# Nanobody substitutions against a HicB-like antitoxin

Target, a HicB-like antitoxin domain-containing protein: MDIISFPVLISKEGKWFVACCPMLDIATQGRTEEEVKENMADLIEEYMQDQNTEKPDWESILSTSVTMTSIPVNIRGVYRGTKTSPSITT

Starting nanobody (VHH): QVKLQESGGGLVQPGGSLRLSCASSVPLFRFIAMGWYRQAPGKQRELVAGIEMADITNYADSVKGRFTISRDDAKNTVFLQMNSLTTEDTAVYYCNAVPARPGSGYDYWGQGTQVTVSS

Predicted complex (target, then binder):
Amino acid sequence: MDIISFPVLISKEGKWFVACCPMLDIATQGRTEEEVKENMADLIEEYMQDQNTEKPDWESILSTSVTMTSIPVNIRGVYRGTKTSPSITT
Amino acid sequence: QVKLQESGGGLVQPGGSLRLSCASSVPLFRFIAMGWYRQAPGKQRELVAGIEMADITNYADSVKGRFTISRDDAKNTVFLQMNSLTTEDTAVYYCNAVPARPGSGYDYWGQGTQVTVSS
């Protein structure tokens, strides 16, 4: 049994958890974090087993690194109006 | 092999309603988007309604307020509720799904179901 770990990004978007695997360009969703991880794992396994789909080279996958970082962006005119904005109490 | 099967088409009077179903042979999480297109004779196929990840929906202007797309993940099915039908809605309706994984190169399509709105 060969186990390969793939980096996965998970965000919560409303009631959904959305997962993305950037190395394979795969995205999916689920109702819980556990469910979306299971769905992503199922997708990756199905993708790897599909004989009709060209696969990335394993050496390329294993040599690829993924970095998560933060990039500052100047956001002019950000408004916190009447929506659930935090306000300074008077 | 992914298969999409439409049902629920038929003949209906103007002002009537129909509910189309699109059953998938695989769980819906294998798609990033699903939707309905229609094609009337002599016209190009046009998007009617789509449902994307996080239940983001979109509709053609001609059907807004009358049609509702929804999904039932437990049944592997997407629905199109069509209300207040007019003769302009007469077409073959196709289910479409966009795969979540790369490598297919193509969307999946159903065979189509005829909707006829006539007095």
């Amino acid at each position: 049994m060969d186990i390969i770990s793939f980096p996965v990004l998970i965000s919560k978007e409303g009631k959904w958890f959305v997962a993305c695997c950037p190395m394979l360009d795969i995205a999916t969703q689920g109702r819980t974090e556990e469910e979306v991880k299971e769905n992503m794992a199922d997708l990756i396994e199905e993708y790897m087993q599909d004989q009709n789909t060209e696969k990335p080279d394993w050496e390329s996958i294993l040599s690829t690194s993924v970095t998560m970082t933060s990039i500052p962006v100047n956001i002019r005119g950000v408004y916190r109006g009447t929506k659930t904005s935090p306000s300074i109490t008077t | 092999q992914v298969k999409l099967q439409e049902s629920g088409g038929g003949l209906v009077q103007p002002g009537g309603s129909l509910r189309l179903s699109c059953a998938s042979s695989v769980p819906l999480f294998r798609f990033i988007a699903m939707g309905w297109y229609r094609q009337a004779p002599g016209k190009q196929r046009e998007l009617v309604a789509g449902i994307e990840m996080a239940d983001i929906t979109n509709y053609a202007d001609s059907v807004k307020g009358r049609f509702t797309i929804s999904r039932d993940d437990a049944k592997n099915t997407v629905f199109l509720q069509m209300n207040s039908l007019t003769t302009e809605d007469t077409a073959v309706y196709y289910c479409n799904a966009v795969p979540a994984r790369p490598g297919s190169g193509y969307d999946y399509w159903g065979q189509g179901t005829q909707v006829t709105v006539s007095s």

The site spans target strands (E13, W16, V18, D25 to Q29), a helical face (N39, D42, L43, E46, Y47) and loops (K15, D50, N52, T53). At the start, the binder's CDR1 lies against the helix and neighbouring strand, CDR2 covers the strands around W16 and Q29, and CDR3 reaches from D25 to T53. Numbering is sequential along each chain, without an antibody scheme. All structures and binding effects are computed, not measured.

## The helical face and neighbouring strands

Round 1 substitutes F to T at position 29, and the design ranks far worse. Binder F29 rests against target N39, D42 and L43, with a backbone hydrogen bond to T28. The variant cannot be placed reliably, which suggests that a small side chain cannot replace the ring as an anchor.

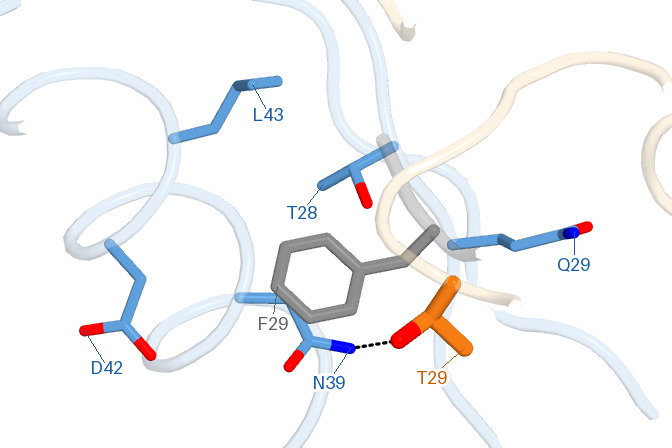
F to T at position 29 beside target T28, N39, D42 and L43, with the old side chain gray, the new one orange and target residues blue. The close-ups each come from a single predicted structure, whose polar contacts are dashed; some don't hold up in repeat predictions, and the text doesn't count them.

Round 2 pairs M to S at position 53 with P to W at position 102 and falls far behind in the prediction. Binder M53 covers target V18 and A27 to Q29, while P102 sits against D25 and I26. No dependable complex emerges, so lost nonpolar surface and added bulk are both possible causes.

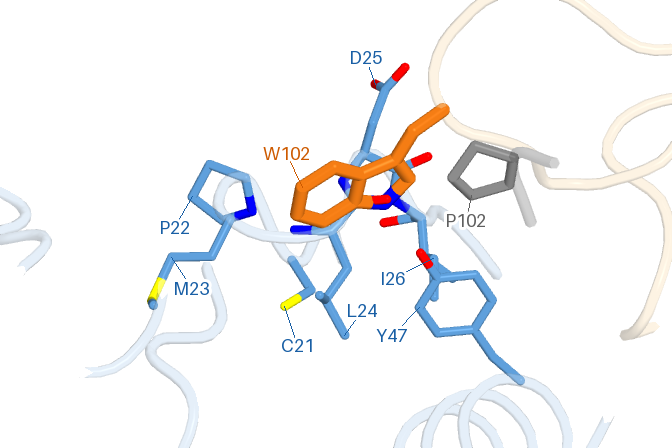
P to W at position 102, laid onto the earlier pose, near target D25, I26 and Y47.

In round 3, M to L at position 53 and G to S at position 103 come out ahead, giving a new lead. Binder L53 keeps the contacts with target A27, T28 and Q29 but leaves V18. G103 grazes target T53, whereas S103 has no consistent partner. These contacts do not explain the gain.

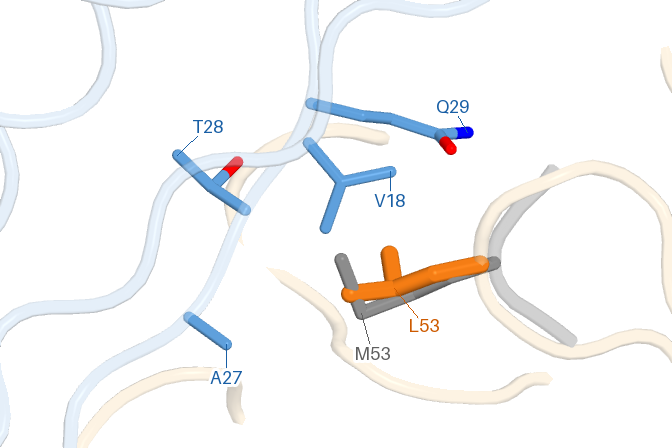
M to L at position 53, with target V18, A27, T28 and Q29.

Round 4 combines F to S at position 29, D to N at position 55, R to F at position 101 and S to R at position 104. It ranks far worse, with no trustworthy binding geometry. The binder gives up its ring at 29, the charge pairing D55 with target K15, and the arginine lying along I26 and Y47; S104 has no regular contact to lose. Round 1 suggests that position 29 alone could account for this.

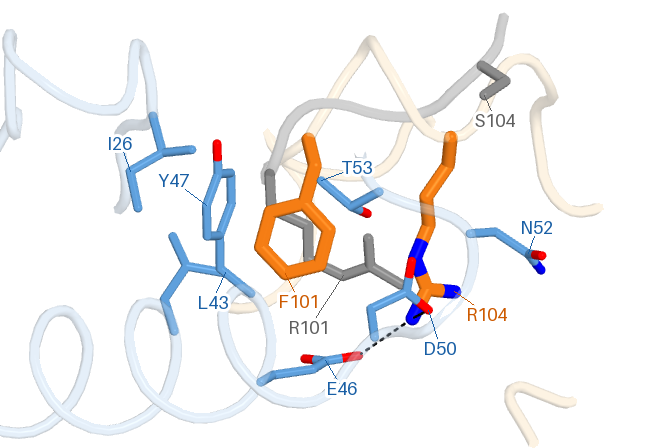
R to F at position 101 and S to R at position 104, near target I26, Y47, D50 and N52.

## Around target D25, A27 and Y47

Round 5, I to R at position 32, ranks far better and becomes the current lead. Binder I32 only leans on target A27, but R32 forms a salt bridge with D25 and hydrogen-bonds to its backbone. The long, positive side chain probably suits this acidic strand position. Binder L53 also gains contact with target V18, and A54 with E13.

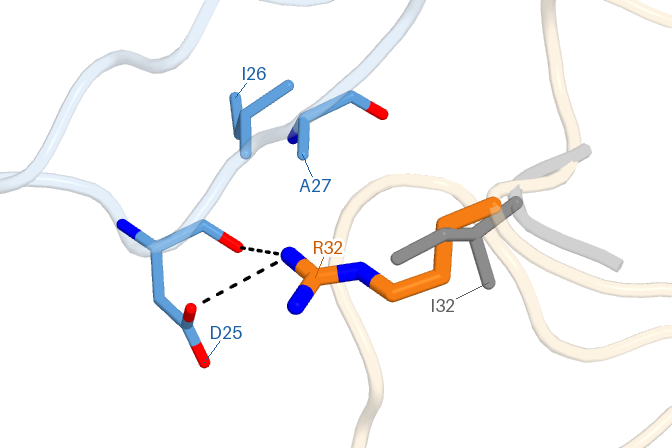
I to R at position 32, with target D25, I26 and A27.

R to Y at position 101, in round 6, is predicted to be harmless but no real help, and is not kept. Binder R101 lies along target I26 and Y47 and hydrogen-bonds to the L24 backbone. Y101 trades that bond for one to D50 and extends to L43, E46 and T53. Binder P102 gains contact with target D25, and S104 a backbone bond to N52, yet the broader footprint brings no clear advantage.

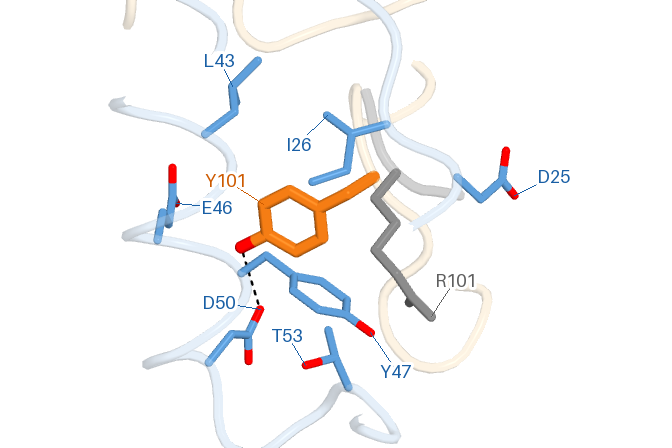
R to Y at position 101, among target I26, L43, E46, Y47 and D50.

Round 7 introduces L to H at position 53 and ranks far worse. Binder L53 covers target V18 and A27 to Q29, whereas the variant finds no reliable placement. A rigid, polar ring may fit this patch less well than an aliphatic chain.

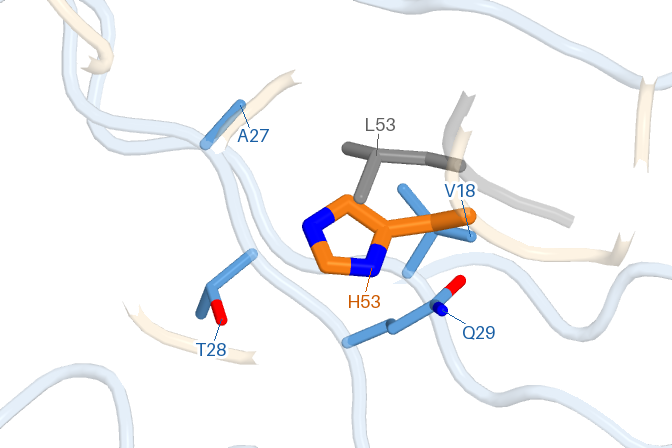
L to H at position 53, laid onto the earlier pose, beside target V18, A27, T28 and Q29.

## The acidic helix and adjoining loop

Round 8 makes four substitutions: F to Y at position 29, R to K at position 30, R to Y at position 101 and P to K at position 102. The design comes out ahead, and all four enter the current lead. Binder Y29 keeps the phenylalanine's contacts and adds a hydrogen bond to target D42. K30 forms salt bridges with D42 and E46, where R30 in the preceding lead pairs only with E46. Y101 hydrogen-bonds to E46 and D50, and S103 gains a bond to D50, while K102, like the proline, makes only glancing contact. Fuller pairing with the target's acids plausibly helps, though no single substitution can be credited.

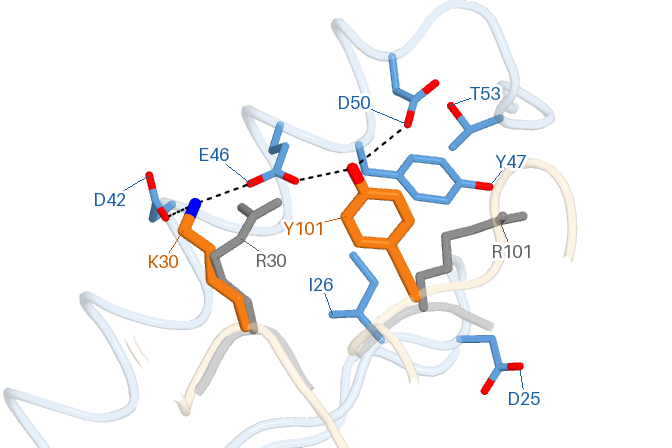
R to Y at position 101 and R to K at position 30, with target D42, E46, Y47 and D50.

Y to L at position 29 and S to A at position 104, in round 9, are together predicted to be very harmful. Binder L29 retains target T28 and N39 but loses D42 and L43, and the K30 salt bridge to D42 disappears. Position 104 only brushes target N52 either way, so the missing ring is the likelier cause.

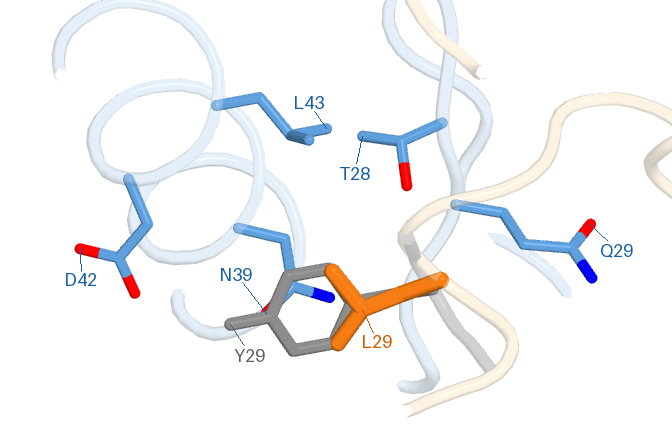
Y to L at position 29, beside target T28, N39, D42 and L43.

Round 10 combines Y to F at position 29, L to I at position 53, Y to E at position 101 and S to G at position 104, and ranks far worse. Binder E101 keeps only target I26 from the tyrosine's broad footprint, and its charge may be repelled by E46 and D50. F29 loses D42, and S103 loses D50. I53 still covers the strand, and G104 gives up just a faint contact. The damage cannot be apportioned.

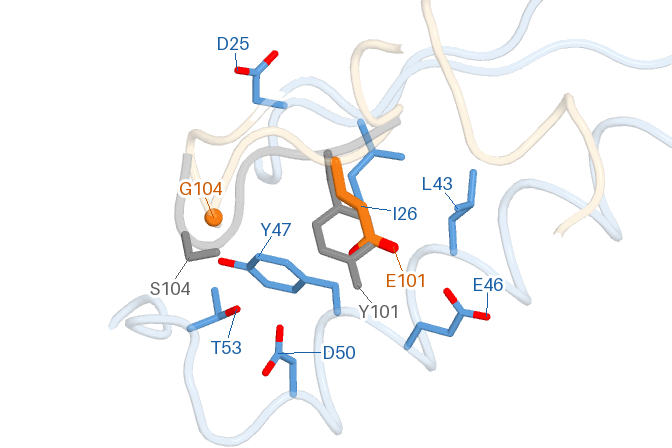
Y to E at position 101 and S to G at position 104, near target I26, E46, Y47 and D50.

## The strand surface from E13 to Q29

Round 11 changes R to Y at position 32, L to D at position 53, A to W at position 54 and D to I at position 55. The variant lands far behind the current lead. Binder Y32 and D53 make no lasting contact, and W54 takes over the target patch that L53 covered. I55 touches E13 and W16 but lacks the aspartate's bonds to K15 and W16. The backbone bonds from binder 54 to target Q29 and from A100 to A27 also go. Nonpolar contact apparently fails to compensate for these polar losses.

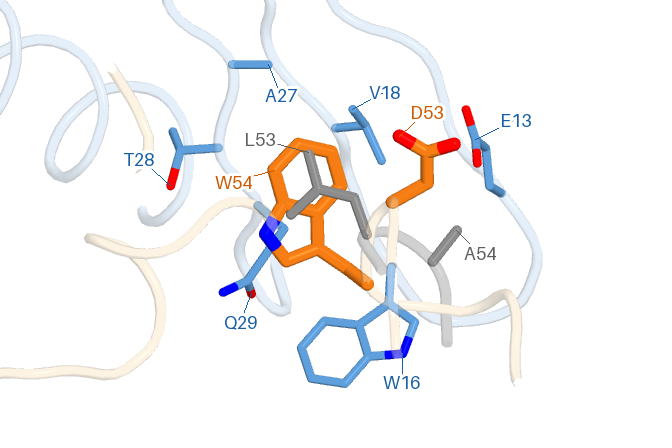
A to W at position 54 and L to D at position 53, with target W16, V18, A27 and Q29.

## Target D42, E46 and D50

In round 12, Y to I at position 29 with S to K at position 103 ranks worse. Binder I29 touches target Q29 and N39 but leaves D42 and L43, and K30 again loses D42. K103 replaces the serine's hydrogen bond to target D50 with a salt bridge and meets N52, which seems insufficient to offset the ring's removal.

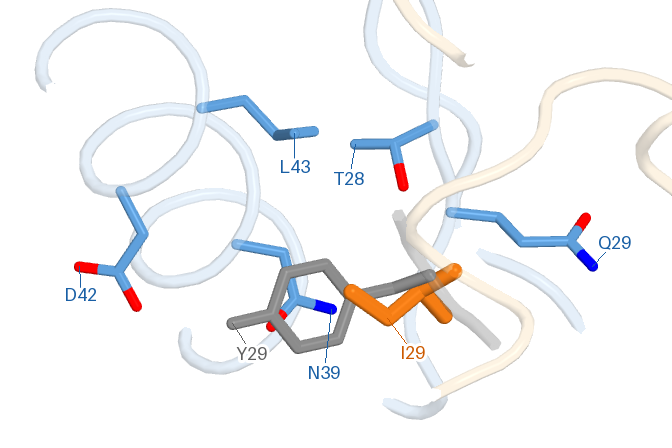
Y to I at position 29, with target Q29, N39, D42 and L43.

Round 13, Y to F at position 29 with Y to G at position 101, comes out behind. Binder F29 stays against the helix but cannot hydrogen-bond to target D42. G101 merely skims D25 and I26, and S103 loses D50. Most of the lost contact belongs to position 101, although the two effects are not separated.

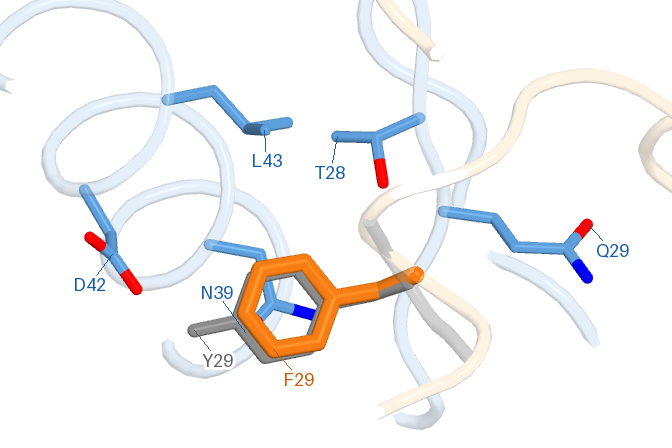
Y to F at position 29, beside target N39, D42 and L43.

Round 14 tests Y to D at position 101 alone, which is predicted to be harmful. Binder D101 keeps target I26 and Y47 but loses the rest, including the hydrogen bonds to E46 and D50. Binder Y29 loses packing against D42 and S103 its bond to D50, while K102 gains contact with D25. A short, acidic side chain appears ill suited to a surface bordered by acids.

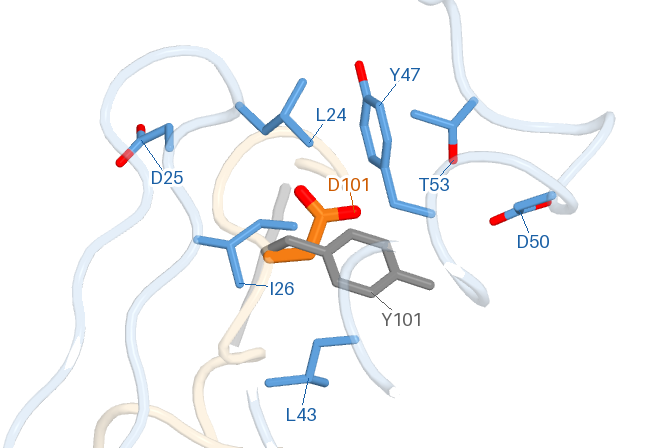
Y to D at position 101, near target I26, L43, Y47 and D50.

With K to N at position 30 and K to I at position 102, round 15 ranks worse. Binder N30 has only faint contact with target L43 and E46, so the salt bridges to D42 and E46 vanish, as does the Y101 bond to E46. Position 102 stays peripheral, pointing to the lost charge at 30 as the likelier cause.

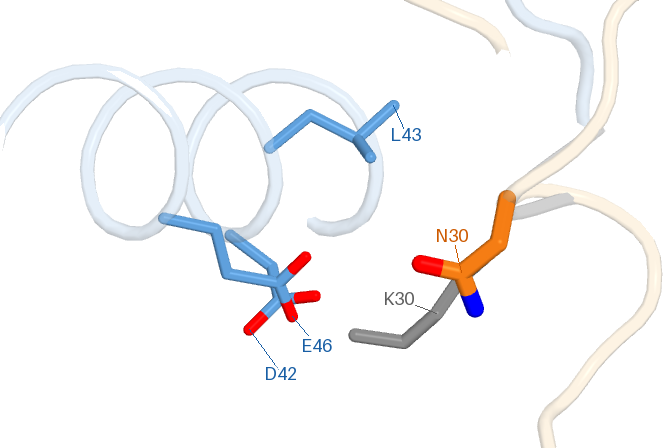
K to N at position 30, with target D42, L43 and E46.

Round 16 pairs Y to Q at position 29 with Y to R at position 101 and falls far behind in the prediction. Binder Q29 loses target D42 and L43, K30 loses D42, and S103 loses D50. R101 resumes its earlier contacts with L24, I26 and Y47, and K102 gains a backbone bond to D25. Since arginine and tyrosine rank alike in round 6, position 29 is the stronger suspect.

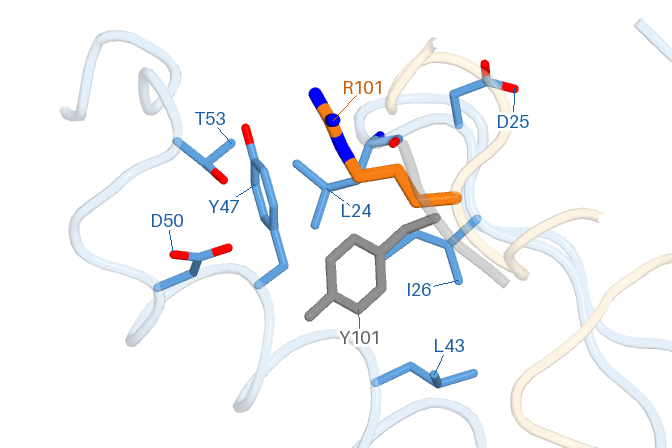
Y to R at position 101, among target L24, I26, Y47 and D50.

## The patch beside V18

L to R at position 53, in round 17, ranks worse. Binder R53 touches target V18 but abandons A27, T28 and Q29. Binder A54 gains contact with target W16, while D55 loses its salt bridge to K15. As with histidine, a polar side chain seems a poor match for this patch.

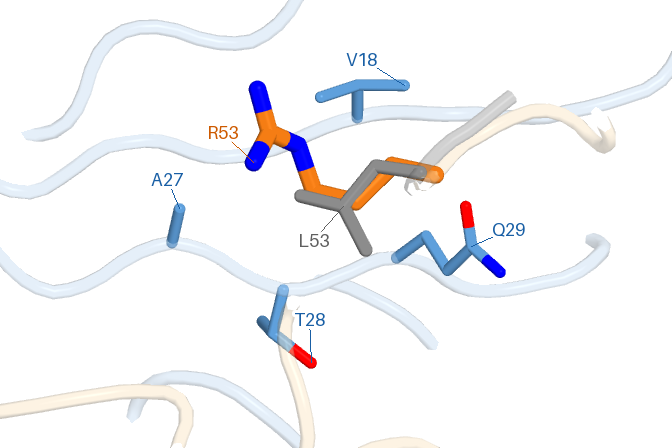
L to R at position 53, with target V18, A27, T28 and Q29.

## What the predictions favor at this site

The best design is the lead from round 8, which ranks far better than the start and has a confidently modelled interface. It carries Y29, K30, R32, L53, Y101, K102 and S103.

Its sequence: QVKLQESGGGLVQPGGSLRLSCASSVPLYKFRAMGWYRQAPGKQRELVAGIELADITNYADSVKGRFTISRDDAKNTVFLQMNSLTTEDTAVYYCNAVPAYKSSGYDYWGQGTQVTVSS

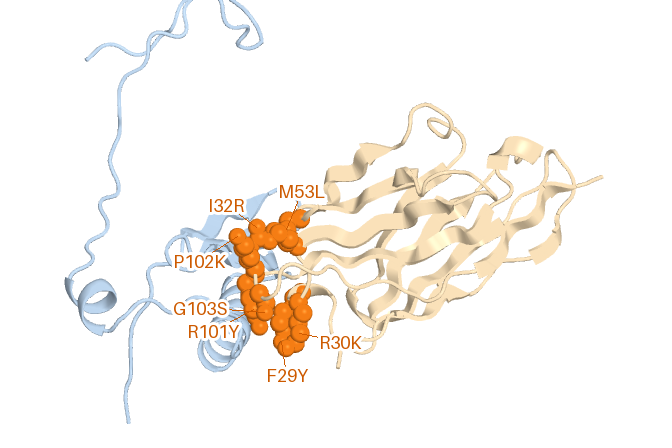
The whole final complex, with the target pale blue, the binder pale orange and side chains that differ from the start as orange spheres.

The predictions favor an aromatic ring at binder position 29, against target N39, D42 and L43; tyrosine also hydrogen-bonds to D42. They favor positive charge facing the target's acids: arginine at 32 for D25, the clearest single gain, and lysine or arginine at 30 for D42 and E46. Position 53 suits leucine or methionine over A27 to Q29. Position 101 suits tyrosine or arginine, long enough to lie along I26 and Y47 and able to donate hydrogen bonds. Binder D55 pairing with target K15 and W16, S103 bonding to D50, and the backbone bonds of A54 and A100 support the modelled interface, though none is tested alone.

The predictions argue against nonaromatic residues at 29, polar or charged residues at 53, acidic residues or glycine at 101, and removal of the positive charge at 30 or 32. Several of these cautions rest on combined substitutions and are correspondingly less certain.